# Nanobody replacements against Vibrionaceae topoisomerase II

Target sequence, possibly a single domain: MPTVIPFPKENAQRTEDTCALTELIKEELMHLSSNEYMINCILERMKPFIASIDYDLSFDVELNDKNEEAMMELIPAVQKLQTRFDGIISDLISERILHEIHLFHIERATKM

Starting nanobody: QVQLVESGGRLVQTGGSLRLSCAASGDTDSILFVGWFRQAPGKEREFVAAIQWNSPNTYYADSVAGRFTISRDNAKNTVALQMNSLKPEDTAIYYCAAKLRNSPRLPFDYWGQGTQVTVSS

Predicted structure:
Amino acid sequence: MPTVIPFPKENAQRTEDTCALTELIKEELMHLSSNEYMINCILERMKPFIASIDYDLSFDVELNDKNEEAMMELIPAVQKLQTRFDGIISDLISERILHEIHLFHIERATKM
Amino acid sequence: QVQLVESGGRLVQTGGSLRLSCAASGDTDSILFVGWFRQAPGKEREFVAAIQWNSPNTYYADSVAGRFTISRDNAKNTVALQMNSLKPEDTAIYYCAAKLRNSPRLPFDYWGQGTQVTVSS
Repeated sequence: MPTVIPFPKENAQRTEDTCALTELIKEELMHLSSNEYMINCILERMKPFIASIDYDLSFDVELNDKNEEAMMELIPAVQKLQTRFDGIISDLISERILHEIHLFHIERATKM
Repeated sequence: QVQLVESGGRLVQTGGSLRLSCAASGDTDSILFVGWFRQAPGKEREFVAAIQWNSPNTYYADSVAGRFTISRDNAKNTVALQMNSLKPEDTAIYYCAAKLRNSPRLPFDYWGQGTQVTVSS
């Protein structure tokens, strides 16, 4: 089944150590190509882009006796919105990856 | 949902040419871009070329740039890969892949079954 891009997590991962979205993109690039130099170049160029879209859009909902019925009715709608947003983000990431592959090719051609 | 069917793979001599075709069916109105990938025995799949469905933008791997040309015919829902100056290193199973608008997969959602290209010395 297709892999869904995970929803971006809390900004605590904006240090050098880890970004789940960066690792997902790297894994997908490794399925596309064995050219490790190209992959690293693309990931480096995509850092500002990834940072700009790596937001946590999750909602914490605390269920209790007073709101449980209303929240249970809203959950499917919230999930549909999250899924649509993930799709939009996936489209942007995918198109950016193709453009970065193109730019990598252009840079190699112009340097020679 | 789309279905992709590749055709045109065969045995050719070094220096020869070959044209691959990918026919798309199903929800073709949602296609964002279509690409070609290849996988040689014992190697990982690698990107070859891609084309946007509604613009002239094309993308090529370094190894094929200048030798391969990707094109599309939206009326027939097909994408072609013209391969010239073929080398033994181009020997692989070639896969067509598509990305649909607003889907969660990166960067391609749907894959064909592949067509074998063999380039002999």

The site is helical. One stretch of the target supplies Leu24, Ile25, Glu28 and Leu32. Another runs from Thr83 to Arg108, mixing polar Ser90, Asp91, Ser94 and Glu95 with hydrophobic Ile93, Leu98 and Ile101 and several histidines. The nanobody meets it with all three CDR loops and part of its framework.

Numbering is sequential along each chain, and each candidate is built on the incumbent, the best design so far. Nothing here is measured: structures and binding effects are computational predictions.

Candidate 1. The binder with Arg101 to Phe, Ser103 to Val and Leu106 to Val, all in CDR3, should bind less avidly than the incumbent. It has no reliable pose. Leu106 rests against the target's Leu24, Glu28, Ser90 and Ile93, which the shorter valine may struggle to reach, but the replacements cannot be judged separately.

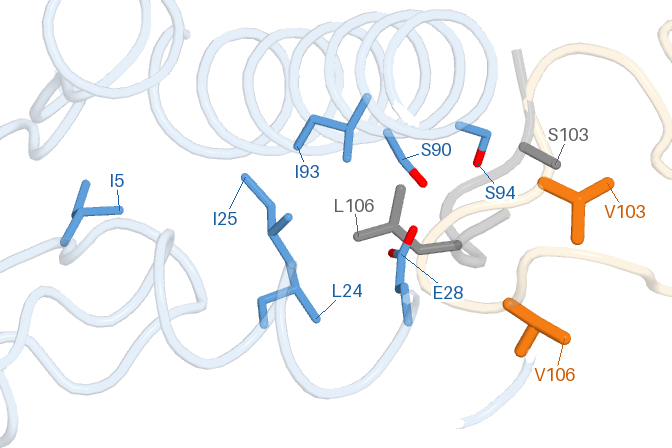
Leu106 to Val and Ser103 to Val near target Leu24, Glu28, Ser90 and Ile93, with old side chains gray, new ones orange and target residues blue. Throughout, dashed lines are the polar contacts of just the one model drawn; a bond that most other predictions lack is treated as absent in the text.

Candidate 2. Predicted affinity for the Lys99 to Arg variant goes up sharply. Lysine in this CDR3 position already forms a salt bridge with target Asp91 and hydrogen-bonds to Ser90. Arginine keeps the bridge and bonds to both the Ser90 backbone and Ser94, probably because its broad guanidinium group can serve several partners at once. This becomes the incumbent.

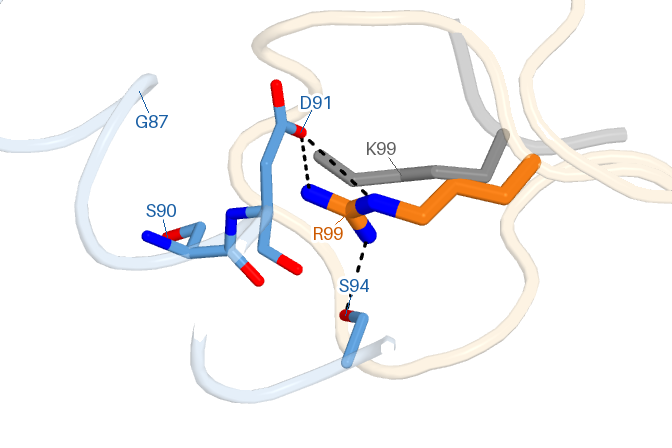
Lys99 to Arg beside target Ser90, Asp91 and Ser94.

Candidate 3. With Asn102 to Gly and Ser103 to Asp, the binder is predicted to underperform the incumbent badly. Asn102 lies against target Gly87 and bonds through its backbone to Asp91, while Ser103 only grazes the surface. The variant cannot be placed with confidence, so the cause is unclear.

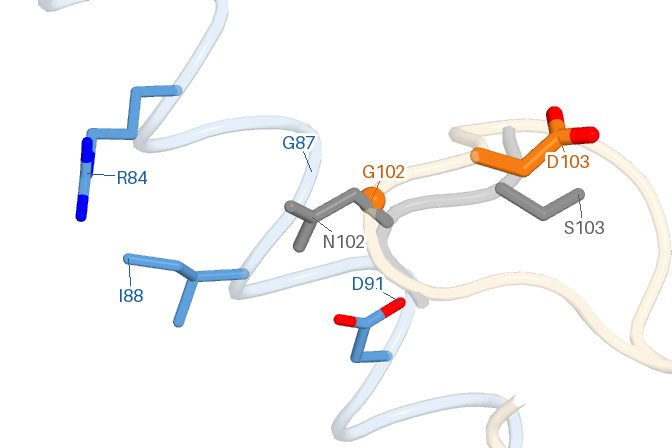
Asn102 to Gly and Ser103 to Asp near target Gly87 and Asp91.

Candidate 4. The binder with Phe33 to Tyr, Ala50 to Phe and Arg105 to Leu should bind far less avidly. No dependable pose emerges. Phe33 in CDR1 and Ala50 in CDR2 both touch target Leu98, so enlarging them may crowd it. Leucine also cannot keep Arg105's salt bridge to target Glu28.

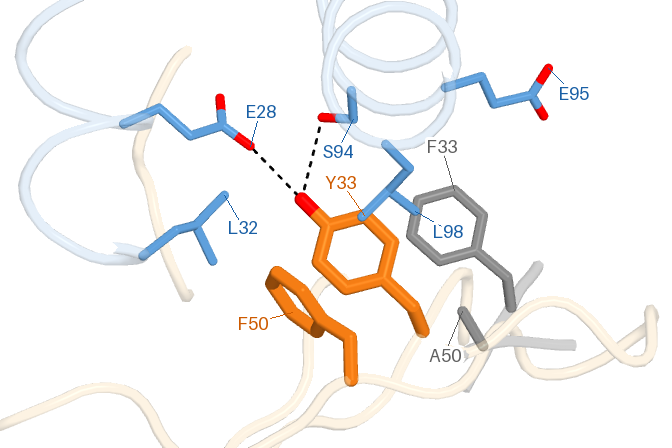
Phe33 to Tyr and Ala50 to Phe near target Ser94, Glu95 and Leu98.

Candidate 5. Predicted affinity for the variant with Asn102 to Ser and Leu106 to His drops steeply. Its position on the target is uncertain. Polar histidine plausibly suits target Ile25 and Ile93 less well than leucine does, though the serine may contribute.

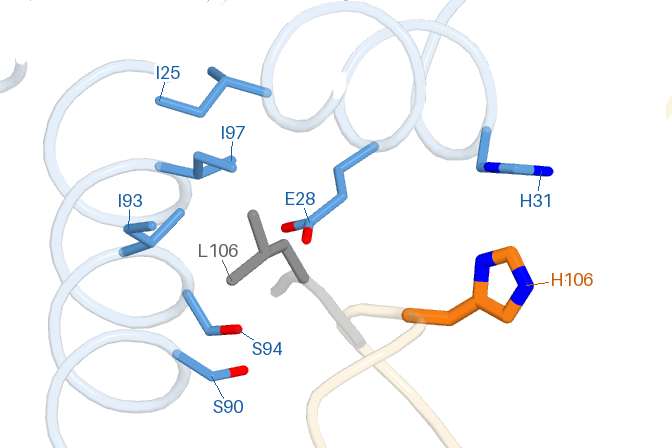
Leu106 to His near target Ile25, Glu28 and Ile93.

Candidate 6. Given Tyr59 to Ser and Pro107 to Tyr, the binder falls far behind the incumbent in the prediction. There is no trustworthy pose to inspect. Serine removes the CDR2 ring that covers target Leu98, His99 and His102, while tyrosine adds bulk where proline fits against target Leu32, Ser94 and Ile97. Either could be costly.

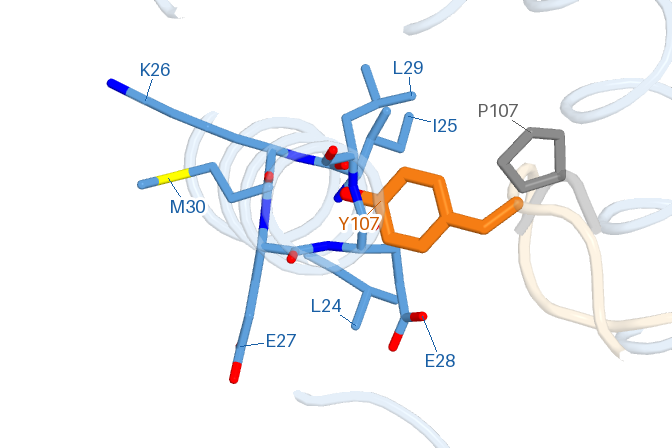
Pro107 to Tyr, laid onto the earlier design's pose, with target residues Leu24 to Met30.

Candidate 7. The binder with Phe33 to Trp, Tyr59 to Val and Arg105 to Lys should bind much less avidly. Its placement is again unresolved. Losing the Tyr59 ring is a feature shared with the previous candidate, which suggests that the ring matters without proving it.

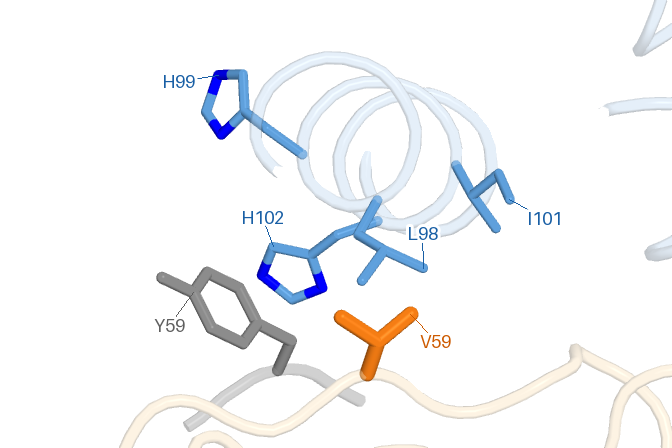
Tyr59 to Val beside target Leu98, His99 and His102.

Candidate 8. Predicted affinity for the Arg99 to His variant goes down sharply. Histidine still touches target Ser94 and hydrogen-bonds to Asp91, but the salt bridge and the bonds to Ser90 and Ser94 disappear. A shorter, mostly neutral side chain appears a poor substitute beside this aspartate.

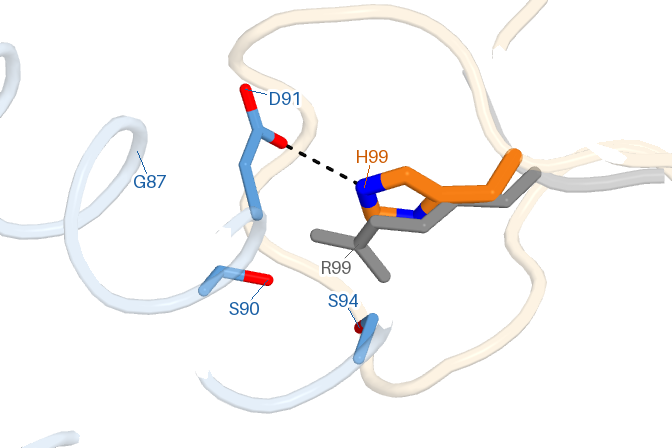
Arg99 to His beside target Ser90, Asp91 and Ser94.

Candidate 9. With Leu100 to Asn, Ser103 to Arg and Arg105 to Ser, the modelled binder does far worse than the incumbent. Positions 100 and 103 remain peripheral. Ser105 gives up the salt bridge to target Glu28, and Arg99 loses its bond to the Ser90 backbone. These losses may contribute, but no single replacement can be blamed.

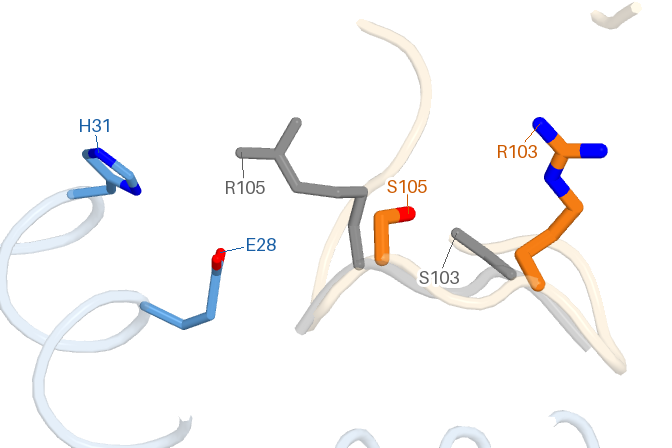
Arg105 to Ser and Ser103 to Arg, with target Glu28 and His31.

Candidate 10. The binder with Ser103 to Asp and Pro107 to Gly should bind more avidly than the incumbent. Asp103 hardly reaches the target, and glycine gives up proline's packing, so local contacts do not explain the gain. Elsewhere, framework Phe47 gains packing and a backbone hydrogen bond with target Leu32, and Phe33 reaches Glu95. A more flexible loop may let the nanobody settle differently. Both replacements carry forward.

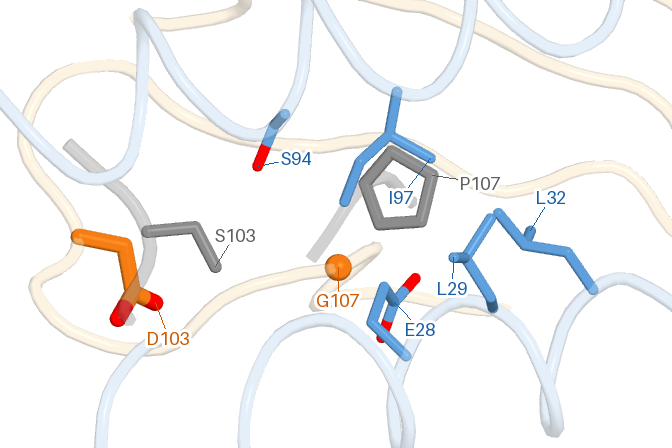
Pro107 to Gly and Ser103 to Asp, with target Glu28, Leu32, Ser94 and Ile97.

Candidate 11. Predicted affinity for the Leu106 to Trp variant falls greatly. The indole reaches target Leu21 and keeps Ile25 and Ile93, but leaves Leu24, Glu28 and Ser90. Farther away, the binder's Tyr59 and Tyr60 lose hydrogen bonds to target Glu95 and His102, suggesting that the larger ring shifts the whole fit.

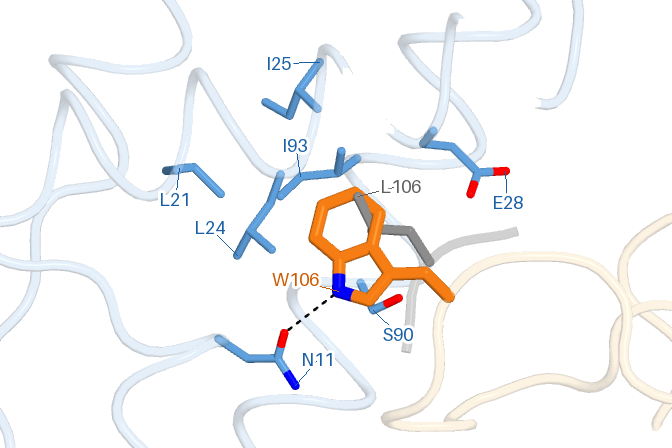
Leu106 to Trp among target Leu21, Leu24, Ile25 and Ile93.

Candidate 12. With Gln52 to Lys, Leu100 to Glu and Asn102 to Gly, the binder is expected to outperform the incumbent. In CDR2, Lys52 turns a hydrogen bond with target Glu95 into a salt bridge with packing, and Tyr59 also settles against Glu95. Glu100 stays marginal, and Gly102 keeps the backbone bond to target Asp91. Charge pairing is a plausible cause, though it is not isolated. All three carry forward, so both replacements from candidate 3 now sit in the incumbent, in a different context.

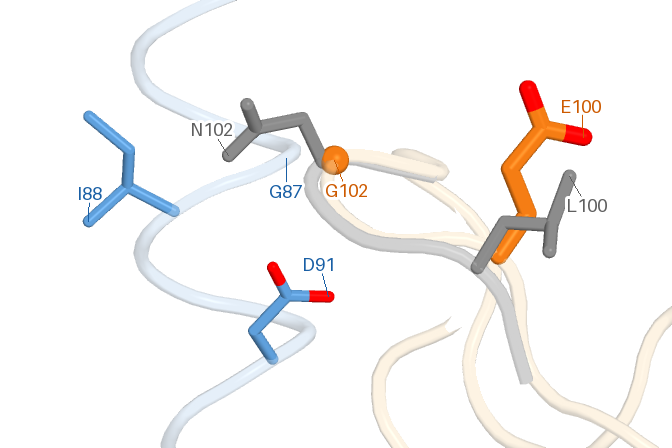
Asn102 to Gly and Leu100 to Glu near target Gly87, Ile88 and Asp91.

Candidate 13. The binder with Phe33 to Tyr and Arg99 to Lys should bind less avidly. Tyr33 gains a hydrogen bond to target Glu95 as Lys52 and Tyr59 lose contacts there. Lys99 lacks arginine's salt bridge to Asp91 and bond to Ser94. This agrees with the earlier preference for arginine, although tyrosine may share responsibility.

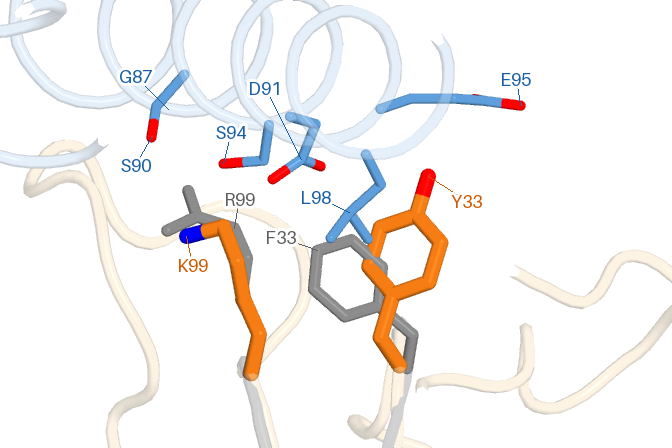
Arg99 to Lys and Phe33 to Tyr along target Asp91, Ser94, Glu95 and Leu98.

Candidate 14. Predicted affinity goes down when Leu106 to Trp is made on the current incumbent. This time tryptophan keeps all of leucine's partners, adds target Leu21 and hydrogen-bonds to Ser90. However, the binder's Arg99 and Gly107 lose their bonds to target Ser94, and Asp62 loses its bond to His105. Extra local contact seems to come at the expense of the wider interface.

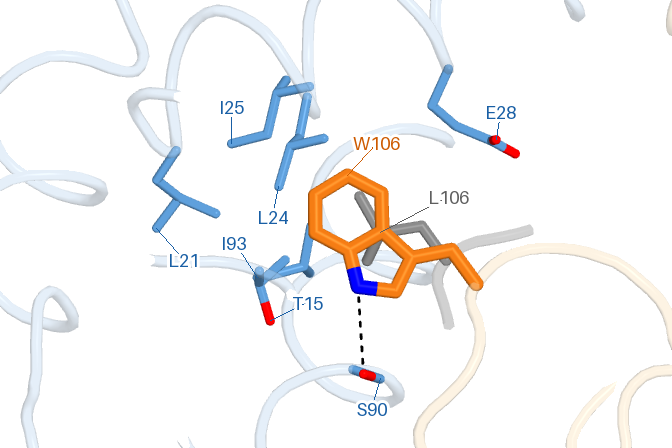
Leu106 to Trp with target Leu21, Leu24, Ile25, Glu28, Ser90 and Ile93.

Candidate 15. With Ala50 to Trp, the binder is predicted to trail the incumbent by a wide margin. Tryptophan presses on target Leu98, which alanine only brushes, but Phe47 loses Leu98 and Tyr59 loses Glu95. The ring probably displaces its neighbours, consistent with the phenylalanine in candidate 4.

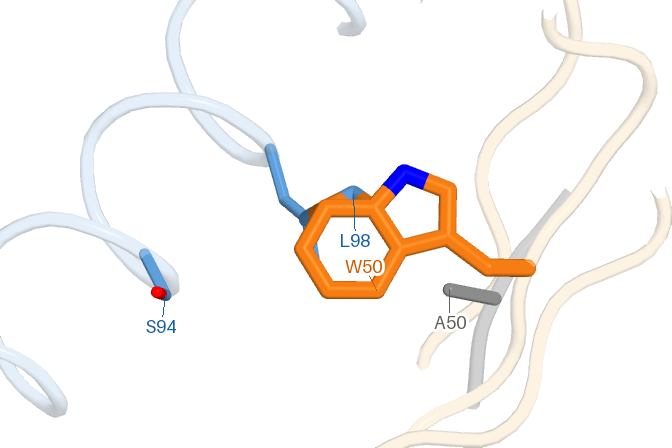
Ala50 to Trp beside target Ser94 and Leu98.

Candidate 16. The binder with Leu106 to Asp should bind far less avidly. Packing against target Leu24, Ile25 and Ile93 vanishes, and the new carboxylate sits close to Glu28. Lost hydrophobic contact and repulsion between like charges are the likely causes.

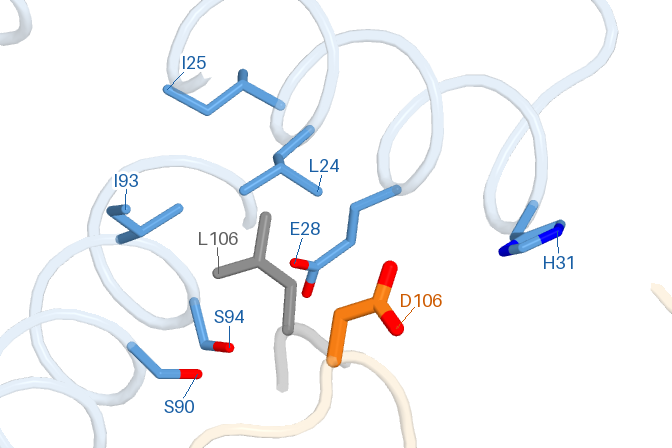
Leu106 to Asp near target Leu24, Ile25, Glu28 and Ile93.

Candidate 17. Predicted affinity for the Gly102 to Arg variant stays about the same. Arginine keeps the backbone bond to target Asp91 and adds a salt bridge to it, plus packing on Gly87 and Ile88. Meanwhile Arg99 loses its packing on Asp91 and its bond to Ser94, so gains and losses may cancel. The incumbent keeps glycine.

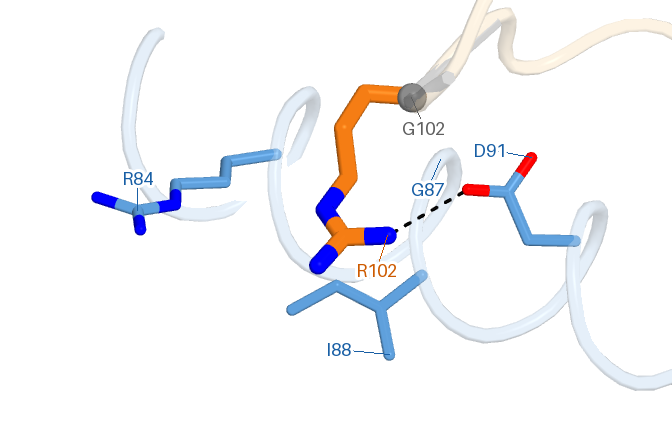
Gly102 to Arg near target Gly87, Ile88 and Asp91.

Candidate 18. With Gly107 to Arg, the modelled binder underperforms the incumbent. Arginine only skims target Glu28 and forms no salt bridge. The glycine's backbone bond to target Ser94 is lost, as is Pro104's to Ser90, suggesting that a side chain here disturbs the loop's approach to the helix.

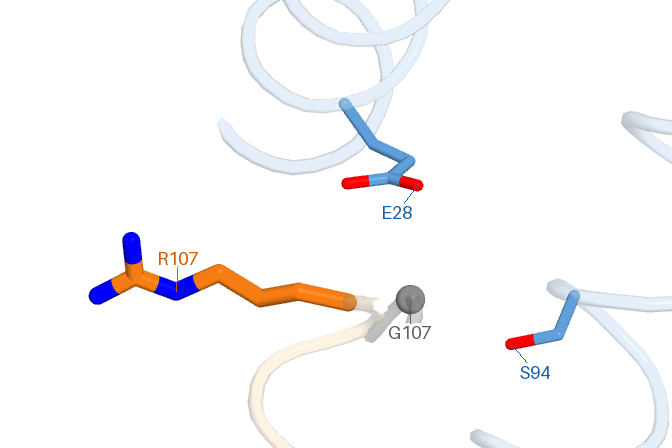
Gly107 to Arg with target Glu28 and Ser94.

Candidate 19. The binder with Glu100 to Arg, Arg105 to Leu and Gly107 to Asp should bind much less avidly. Arg100 remains peripheral, and Leu105 gains packing on target Leu24, Ile25 and Ile93. But Asp107 loses the backbone bond to Ser94 and lies near acidic Glu28, while the binder's Asp62 loses its salt bridge to target Arg108. The replacements' separate effects are unknown.

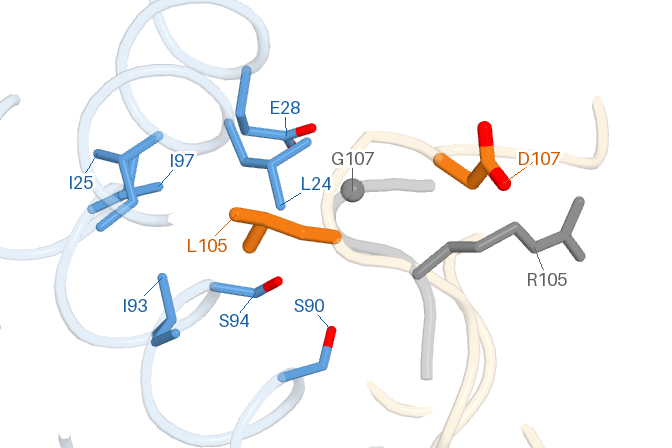
Arg105 to Leu and Gly107 to Asp near target Leu24, Ile25, Glu28, Ile93 and Ser94.

The best design overall is candidate 12: QVQLVESGGRLVQTGGSLRLSCAASGDTDSILFVGWFRQAPGKEREFVAAIKWNSPNTYYADSVAGRFTISRDNAKNTVALQMNSLKPEDTAIYYCAARERGDPRLGFDYWGQGTQVTVSS

It carries Gln52 to Lys, Lys99 to Arg, Leu100 to Glu, Asn102 to Gly, Ser103 to Asp and Pro107 to Gly. It is predicted to bind far better than the starting nanobody, with moderate confidence in the modelled interface.

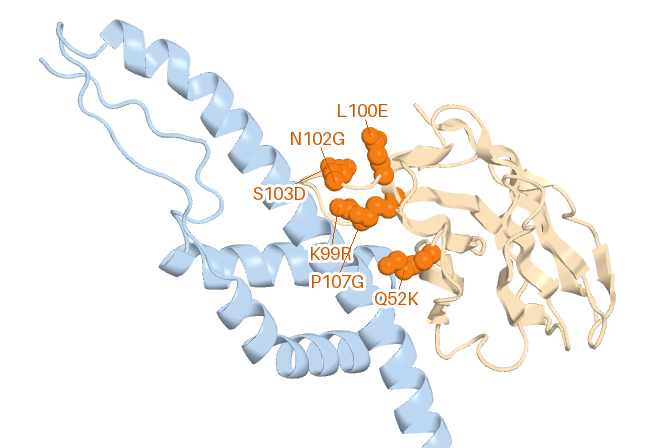
The final complex, with the target pale blue, the binder pale orange and side chains that differ from the start as orange spheres.

The predictions favor positive side chains facing the target's central acids. Arginine at binder position 99, spanning target Asp91 and Ser94, has the clearest support. Lysine at 52 complements Glu95, though it is only tested alongside other replacements. Leucine at 106 suits the patch formed by target Leu24, Ile25 and Ile93 better than either tryptophan or aspartate.

The favored design also keeps aromatic Phe33, Phe47 and Tyr59 around target Leu98, with a small alanine at 50. Its CDR3 backbone bonds to target Asp91, Ser90 and Ser94 through Gly102, Pro104 and Gly107, although position 102 also tolerates arginine. In the framework, Phe37 and Phe47 cover target Leu32, and Asp62 pairs with Arg108.

The predictions argue against bulk at binder positions 50, 106 and 107, an acid beside target Glu28, and probably small substitutes for Tyr59. A new contact appears to offer little when it loosens those already in place.